Mutations in a minibinder against 5-formyltetrahydrofolate cyclo-ligase

The target was 5-formyltetrahydrofolate cyclo-ligase, an enzyme of folate metabolism, from Betaproteobacteria. The site was a largely helical surface with adjoining loops, where nonpolar side chains and threonines lay among charged residues.

Target sequence: MNNAALRHWKQQQRARLRELRQQVPVTQRMLWSDAITAVLTQGFPFLENQRIGFYWPHQGEYDPIPAMTFLRTRGATLALPEVISKDEPLRFIEWWPEAPMKKDIYGIPFPDNTRGITVDSIIIPLLGFDEQGYRLGYGSGYFDRTLAAMSPRPLAIGVAFEILRLPTIHPQQHDIPMDYIVTEQSILHRTDTGLVPLTAPIVQSETA

Starting minibinder, 67 residues: MRKISYRAFKRIFKAHSRTRYAIHAKYGDSEKGQALFDLAFKIFYRRIAKQHRKEGREARRRAGLPP

In silico complex, binder last:
């Protein structure tokens, strides 16, 4: 598949998956979101000691804010991304409940003039994901550029409903896979042979 | 500052979830429903913060420290 055909195919998949997610009844998405919240709050005990990048939920995405609020009371520092420009990595700036907020060029809330922080982990919304742990995002490449630019690379934890799973997204060389993907059904660990569901829904610390 | 327990979080979050289901059942995706979701999140944050302060005061008291 050439690059133009792949871009077209990905645009078609993004449209299909966005529609599929929107067609799920809201009450069902709420049930799935509650399950993901339980996993995030219990399944990654090391997160309570970390600086965690996350996202402001948009149009049917899992809402991570309750889980992040809990982790903050456990000891975590939270940050939301700021878009600097289309060509630059995201910058993470500290967020707490009732932090001063403004909107970016896409209308997404982010903190108004809080301090920049380096993150140890990032919770990443997935519009789709494949059997090898690659993310299908919204097409701007921000998270891939951000992960590539950070040293050490932060732990990437994708969140998605299981219905957003694909056989493959036809990953390119610059694509960076998730380390874990959390769904309403399981924690999926990326290994050399693909995504493997964890038998016990608890991840041991991969950082100090 | 002391950590909020998962048991306390689960109780507060379960109440928050029930409130969100009730708002959706009555108002759906209406503008009033959306405003009530926003209010519910503010109440949720305040309850979490109150619980966190309560557990911090209790931990300091057990250690013989000022509140």
């Amino acid at each position: 598949m050439n690059n133009a055909a792949l871009r077209h195919w990905k645009q078609q998949q993004r449209a299909r998956l966005r529609e599929l997610r929107q067609q799920v009844p809201v009450t069902q998405r709420m049930l799935w979101s509650d399950a993901i919240t339980a996993v995030l709050t219990q399944g990654f005990p090391f997160l309570e000691n970390q600086r965690i990048g996350f996202y402001w939920p948009h149009q049917g995405e899992y809402d991570p804010i309750p889980a992040m609020t809990f982790l903050r009371t456990r000891g975590a520092t939270l940050a939301l991304p700021e878009v600097i420009s289309k060509d630059e990595p995201l910058r993470f700036i500290e967020w707490w409940p009732e932090a001063p907020m403004k909107k970016d060029i896409y209308g997404i809330p982010f903190p108004d003039n809080t301090r920049g922080i380096t993150v140890d982990s990032i919770i990443i919304p997935l519009l789709g994901f494949d059997e090898q742990g690659y993310r299908l995002g919204y097409g701007s490449g921000y998270f891939d550029r951000t992960l590539a630019a950070m040293s050490p690379r932060p732990l990437a934890i994708g969140v998605a409903f299981e219905i957003l799973r694909l056989p493959t997204i036809h990953p390119q060389q610059h694509d960076i896979p998730m380390d874990y993907i959390v769904t309403e059904q399981s924690i999926l660990h990326r290994t050399d042979t693909g995504l493997v569901p964890l038998t016990a829904p608890i991840v041991q610390s991969e950082t100090a | 500052m002391r950590k909020i327990s998962y048991r306390a979080f689960k109780r507060i979050f379960k109440a928050h979830s029930r409130t969100r289901y009730a708002i959706h059942a009555k108002y759906g995706d209406s503008e009033k429903g959306q405003a009530l979701f926003d209010l519910a999140f503010k109440i949720f944050y305040r309850r979490i913060a109150k619980q966190h302060r309560k557990e911090g005061r209790e931990a300091r008291r057990r250690a013989g420290l000022p509140p």

All structures and binding outcomes described here were computed, and none was measured.

The starting binder met the site with a loop and two helices. In the loop, Lys3 and Ile4 lay against target Glu48, Phe70, Thr73 and Arg74. The first helix set Tyr6, Phe9 and Phe13 across target Thr37, Thr41, Pro66 and Phe70, then ran on toward target Met30. The second brought Phe41, Phe44 and Tyr45 to target Pro66, Thr69 and Pro97.

The sequence containing phenylalanine 41 to valine and phenylalanine 44 to arginine was predicted to bind far more loosely than the start. Both binder rings had rested on target Pro66, with Phe44 also covering target Thr69. In a shifted pose, the valine met target Trp56 and Ile65, the arginine found no lasting partner, and binder Phe9 left target Thr37 and Thr41. Uncovering the proline may have unseated the binder, though neither mutation could be blamed alone. The starting design was retained.

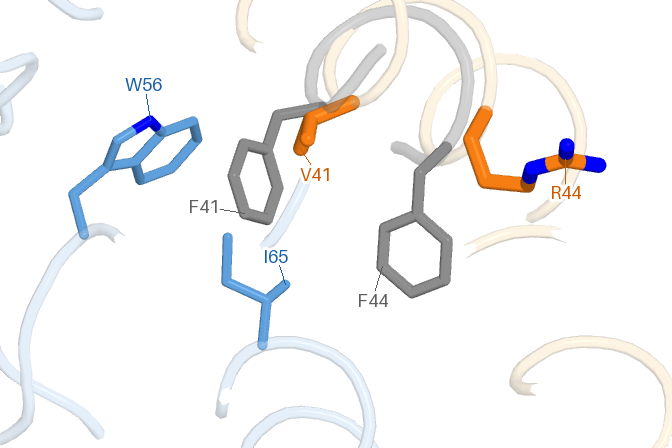
Phenylalanine 41 to valine and phenylalanine 44 to arginine near target Trp56 and Ile65, with the old binder overlaid on the new pose, old side chains gray, new ones orange and target residues blue. The close-ups each come from a single predicted structure, whose polar contacts are dashed; the description keeps to bonds found in a majority of the models.

Tyrosine 21 to arginine with tyrosine 45 to phenylalanine raised predicted binding. On the first helix, Arg21 kept the tyrosine's contact with target Met30 but traded target Leu31 for a salt bridge to target Asp34. On the second, Phe45 added target Ile65 and Trp95 to the existing Pro97 contact, plausibly because a ring without a hydroxyl suited that nonpolar patch. Binder Arg46 also paired with target Glu98. Both mutations were carried forward.

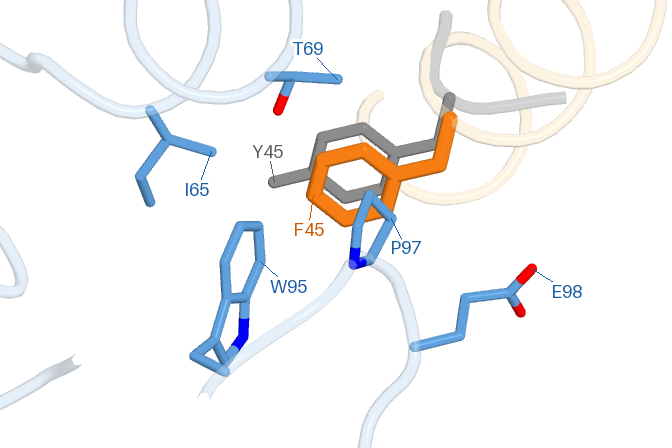
Tyrosine 45 to phenylalanine among target Ile65, Trp95 and Pro97.

With tyrosine 6 to histidine and phenylalanine 9 to leucine, the modelled grip was far looser than that of the best design so far. Binder Tyr6 had lain across target Thr41, Gln42 and Phe70, hydrogen bonding to the glutamine, while binder Phe9 had covered target Thr37, Thr41, Pro66 and Phe70. The variant could not be placed reliably on the target, so there were no new contacts to interpret. The two large rings probably anchored the first helix in a way the smaller pair could not, and both were retained.

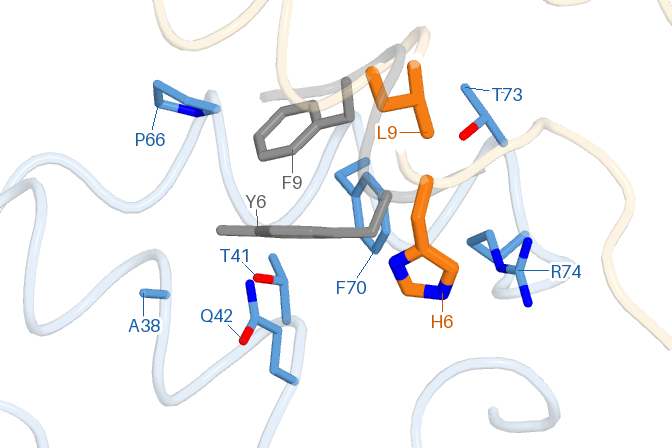
Tyrosine 6 to histidine and phenylalanine 9 to leucine, with target Thr41, Gln42, Pro66 and Phe70.

The sequence containing lysine 3 to threonine and arginine 21 to glycine was expected to bind with much the same tightness. The binder's salt bridges from Lys3 to target Glu48 and from Arg21 to target Asp34 disappeared, and the replacements only grazed the surface. Binder Arg2 took over target Glu48 and also reached target Asn49 and Arg74, which may have compensated. Neither mutation was kept.

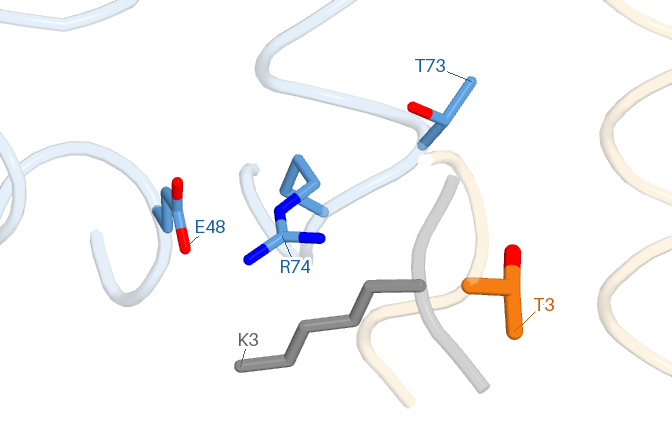
Lysine 3 to threonine beside target Glu48, Thr73 and Arg74.

Arginine 21 to tryptophan kept predicted binding about steady, and was set aside. The indole lay against target Val26 and Met30, giving up the bridge to target Asp34, while binder His24 lost its contact with the methionine. Since glycine had also been tolerated here, that bridge seemed dispensable, although the earlier gain still could not be divided between positions 21 and 45.

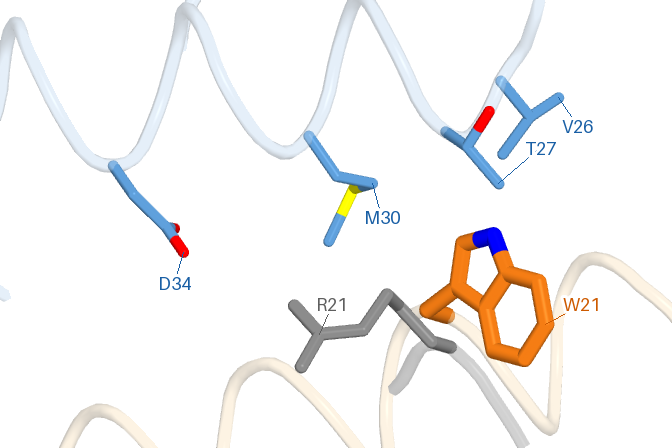
Arginine 21 to tryptophan near target Val26, Met30 and Asp34.

The variant with lysine 3 to aspartate and phenylalanine 45 to asparagine had a looser computed grip than the best design so far. In the loop, Asp3 still touched target Arg74 but could not pair with target Glu48. On the second helix, Asn45 kept only target Pro97, leaving Ile65 and Trp95. Binder Phe41 also came off target Pro66, and binder Arg46 parted from target Glu98. A small polar amide was probably a poor substitute for a ring on that nonpolar patch, though the loop mutation may have contributed. Both were dropped.

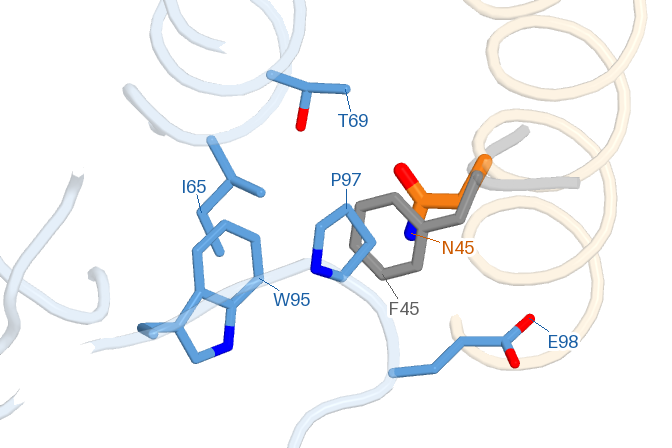
Phenylalanine 45 to asparagine, with target Ile65, Trp95, Pro97 and Glu98.

The sequence containing histidine 24 to phenylalanine was predicted to bind about as tightly as before. At this far end of the first helix, either ring rested on target Val26 and Met30. The more hydrophobic one reached nothing new, and the histidine stayed.

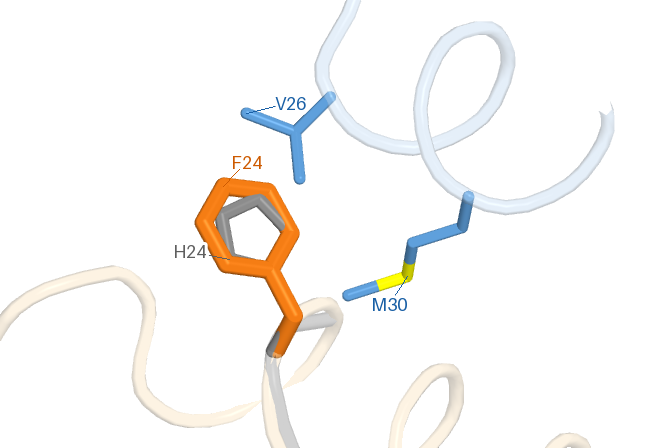
Histidine 24 to phenylalanine beside target Val26 and Met30.

Phenylalanine 41 to arginine raised computed binding. In the best design so far, this second-helix ring had sat on target Ile65 and Pro66. The arginine kept Ile65, exchanged the proline for target Trp56 and formed a salt bridge with target Asp63. Its long stem and flat, charged tip plausibly suited a spot where nonpolar and aromatic side chains bordered an acid. Valine had touched the same tryptophan and isoleucine, but it offered no charge and had come with the loss of binder Phe44. Arg41 was carried forward.

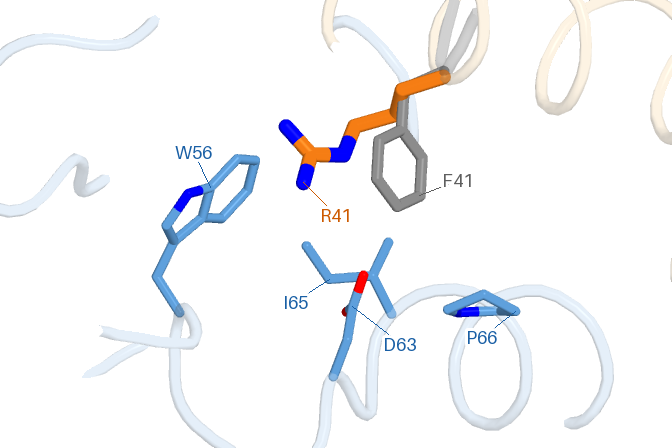
Phenylalanine 41 to arginine among target Trp56, Asp63, Ile65 and Pro66.

With lysine 3 to glutamate and phenylalanine 9 to serine, the predicted grip was far looser than before. Binder Glu3 paired with target Arg72 and lay against Thr73, where the lysine had paired with Glu48. The serine touched target Phe70 and hydrogen bonded to Thr73, but lost the ring's contacts with Thr37, Thr41 and Pro66. Binder Tyr6 also moved from target Thr41 and Gln42 to Arg74. Again a large loss accompanied the removal of Phe9, suggesting that new polar contacts could not replace its packing, though it had not been changed alone. The variant was discarded.

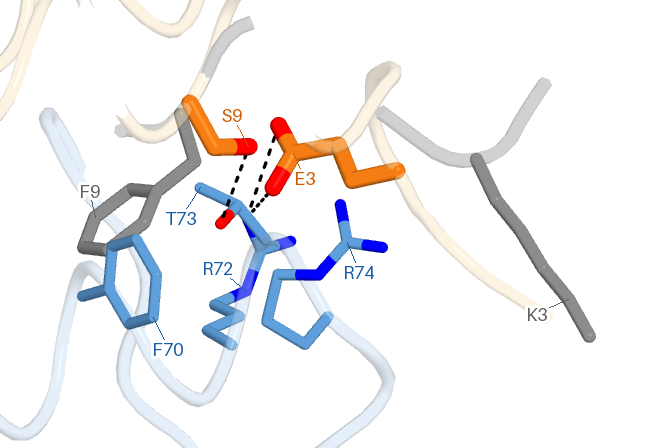
Phenylalanine 9 to serine and lysine 3 to glutamate near target Phe70, Arg72, Thr73 and Arg74, with the old binder overlaid on the new pose.

The sequence containing arginine 46 to asparagine was modelled as binding with essentially unchanged tightness. The arginine had reached from the second helix to form a salt bridge with target Glu98, which the shorter, neutral asparagine only brushed. That pairing apparently added little, as is common when water competes for both charges. The mutation was not adopted.

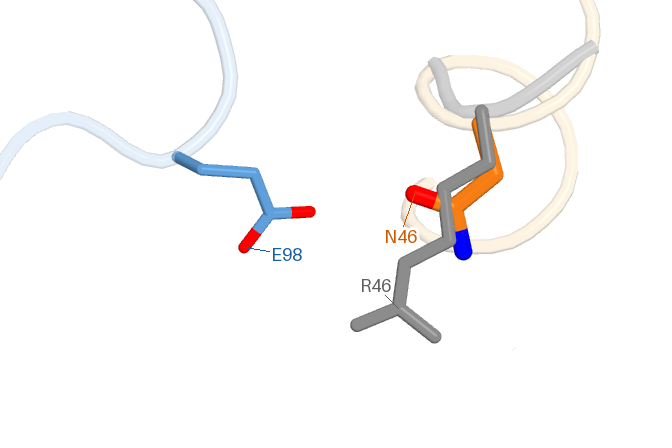
Arginine 46 to asparagine opposite target Glu98.

Isoleucine 4 to leucine raised predicted binding. Both versions of this loop residue lay on target Phe70 and Thr73 and made a backbone hydrogen bond to target Arg74. With leucine, a further hydrogen bond joined the binder's main chain to that of target Thr73. Moving the side-chain branch one carbon away from the backbone may have let the loop settle more closely while preserving its nonpolar contact. Leu4 was carried forward.

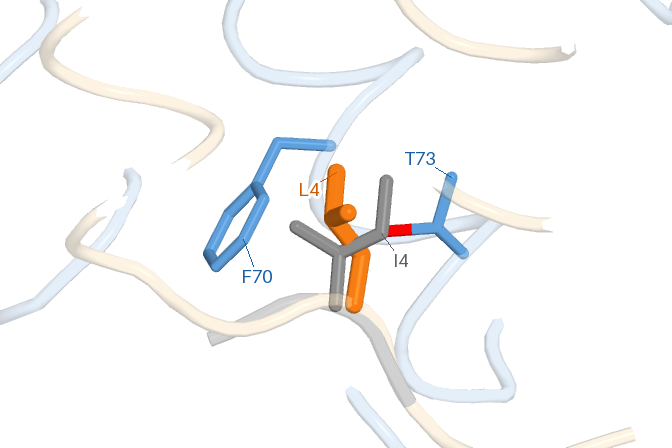
Isoleucine 4 to leucine against target Phe70 and Thr73.

The lysine 3 to aspartate variant's expected grip was scarcely tighter or looser than that of the best design so far. The aspartate stayed against target Arg74, removing a close approach of like charges but also the salt bridge to target Glu48. Binder Leu4 lost its contact with target Phe70 and its main-chain bond to Thr73. These effects may have roughly cancelled, and the lysine remained. The result also pointed to Asn45 as the likelier cause of the loss when those two mutations had been combined.

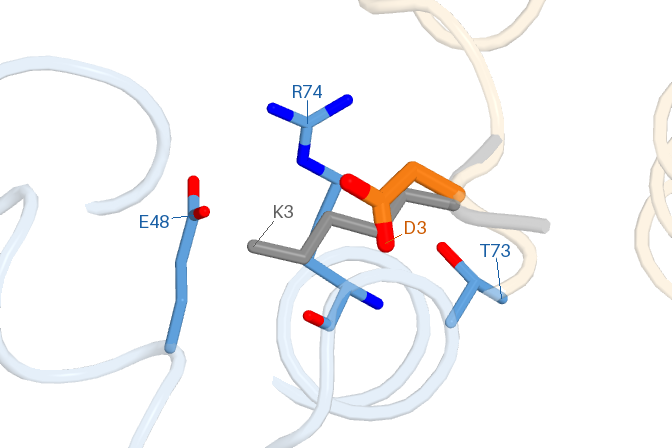
Lysine 3 to aspartate near target Glu48, Thr73 and Arg74.

The sequence containing lysine 42 to tyrosine was computed to bind with about the same tightness. On the second helix, the lysine had hardly reached target Glu98, whereas the tyrosine lay against it. A ring probably gained little from covering a charged side chain, and it was not kept.

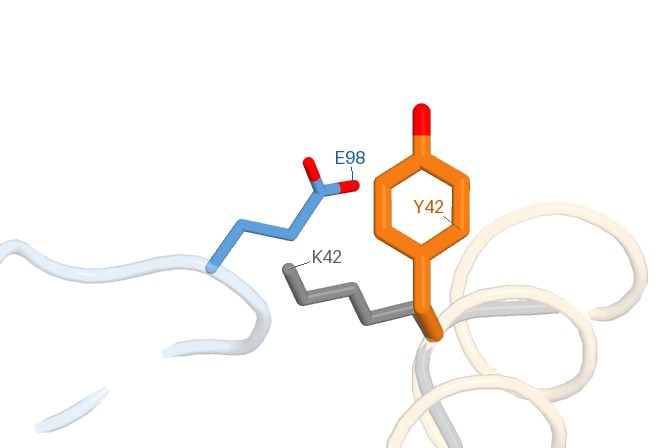
Lysine 42 to tyrosine beside target Glu98.

Histidine 52 to leucine held modelled binding roughly level. Either side chain rested on target Thr73 from the second helix, so that contact did not appear to need an imidazole. In the binder's loop, Lys3 lost target Glu48 and Leu4 lost target Phe70, without an evident net cost. The histidine was retained.

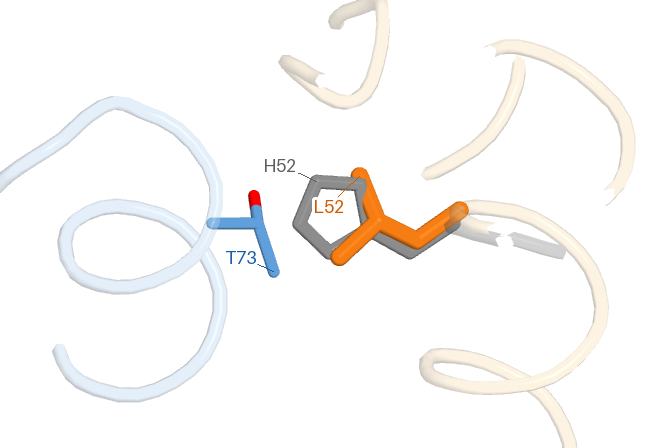
Histidine 52 to leucine next to target Thr73.

The variant with lysine 3 to glutamine and leucine 4 to tyrosine had a looser predicted grip than the best design so far. The glutamine gave up target Glu48 and Arg74 and found no consistent partner. The tyrosine still covered target Phe70 and Thr73 and kept the backbone bond to Arg74, but the main-chain bond to Thr73 was gone. Because other replacements of binder Lys3 had been tolerated, the bulky ring was the likelier problem. The missing bond could not fully explain it, having also been lost with Asp3 at little cost. Neither mutation was kept.

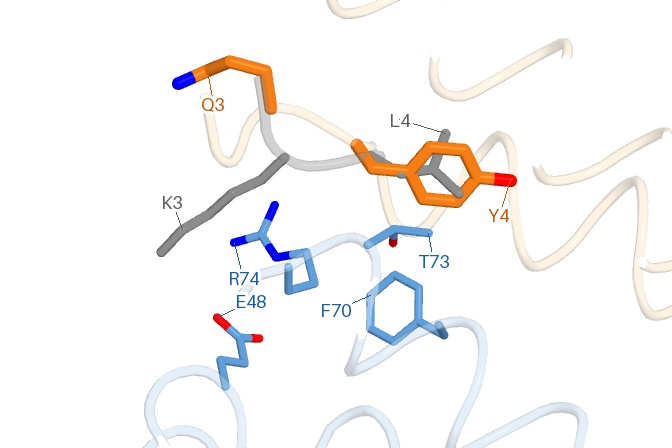
Leucine 4 to tyrosine and lysine 3 to glutamine, with target Glu48, Phe70, Thr73 and Arg74.

The sequence containing phenylalanine 37 to leucine and arginine 46 to lysine was expected to bind about as tightly as before. On the second helix, the leucine no longer reached target Met30 as the ring had, while the lysine preserved the salt bridge to target Glu98. The ring's contact with the methionine therefore seemed peripheral. The variant was set aside.

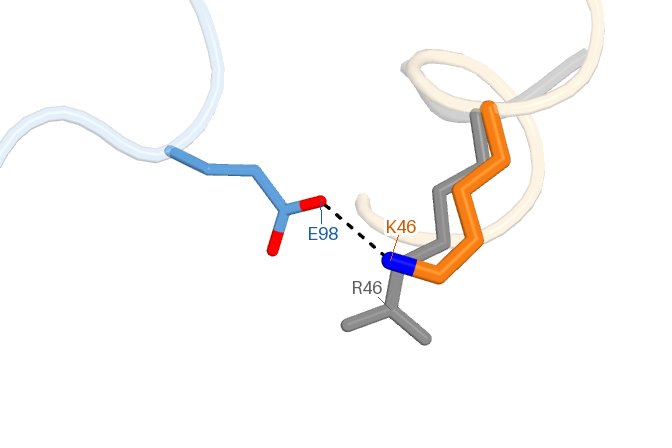
Arginine 46 to lysine facing target Glu98.

Arginine 20 to leucine left predicted binding about where it was. Both side chains only skimmed target Met30 from the first helix, presumably too lightly for the change from charged to nonpolar to matter. The arginine stayed.

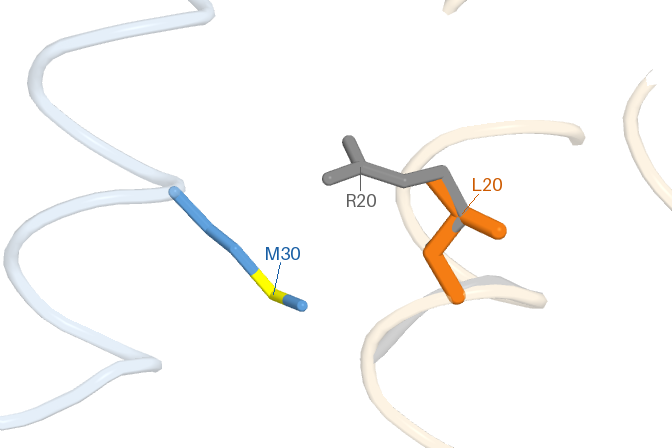
Arginine 20 to leucine near target Met30.

The phenylalanine 13 to histidine variant's computed grip was much the same as before. The imidazole took the phenyl ring's place against target Asp34, Thr37 and Pro66, although binder Tyr6 lost touch with target Thr41. This partly polar spot under the first helix seemed to accept either flat ring. The mutation was not carried forward.

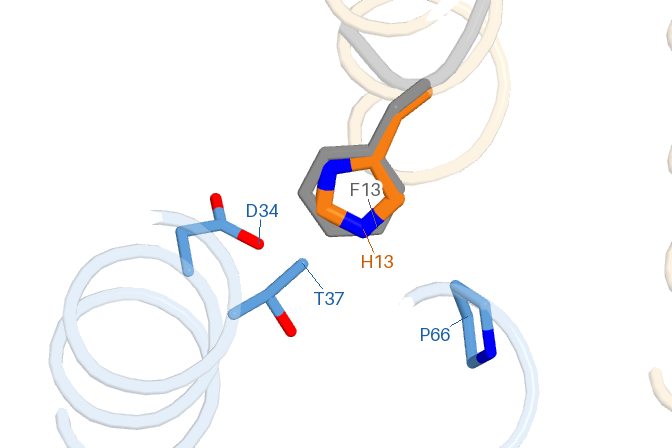
Phenylalanine 13 to histidine among target Asp34, Thr37 and Pro66.

The best design overall combined isoleucine 4 to leucine, tyrosine 21 to arginine, phenylalanine 41 to arginine and tyrosine 45 to phenylalanine. It was predicted to bind far better than the start, with a confidently modelled interface. In that final model, binder Arg41 still lay on target Trp56 and Ile65, but its salt bridge to Asp63 was not seen, so the charge pairing was the less certain part of its contribution.

Final sequence: MRKLSYRAFKRIFKAHSRTRRAIHAKYGDSEKGQALFDLARKIFFRRIAKQHRKEGREARRRAGLPP

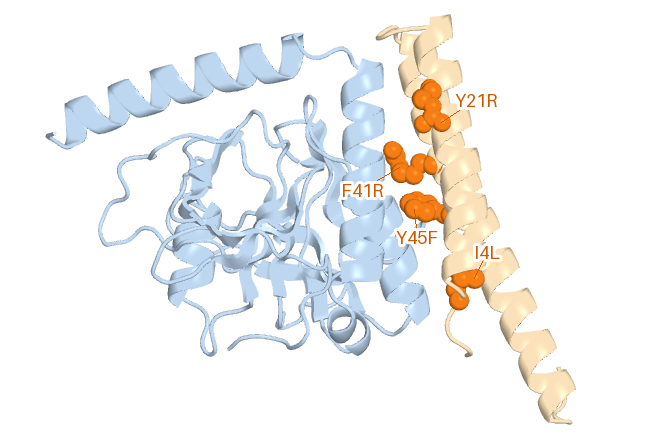
The whole final complex, with the target pale blue, the binder pale orange and the side chains that differ from the start as orange spheres.

Taken together, the predictions favored a binder that covered target Thr37, Thr41, Pro66, Thr69 and Phe70 with large aromatic side chains, supplied by Tyr6, Phe9 and Phe44. Every variant that replaced one of these fared far worse, though always with two mutations at once. Around that centre, they favored leucine at binder position 4, with its backbone close to target Thr73 and Arg74, arginine at position 41 against target Trp56 and Ile65, and phenylalanine at position 45 on target Ile65, Trp95 and Pro97.

The predictions were more permissive elsewhere. Binder positions 13 and 24 accepted either histidine or phenylalanine, contacts around target Met30 could vary, and the salt bridges from binder positions 3, 21 and 46 could each be given up with little change. What they disfavored were variants that put smaller or charged side chains in place of the central rings and, more tentatively, a small polar residue at position 45 or a bulky ring at position 4.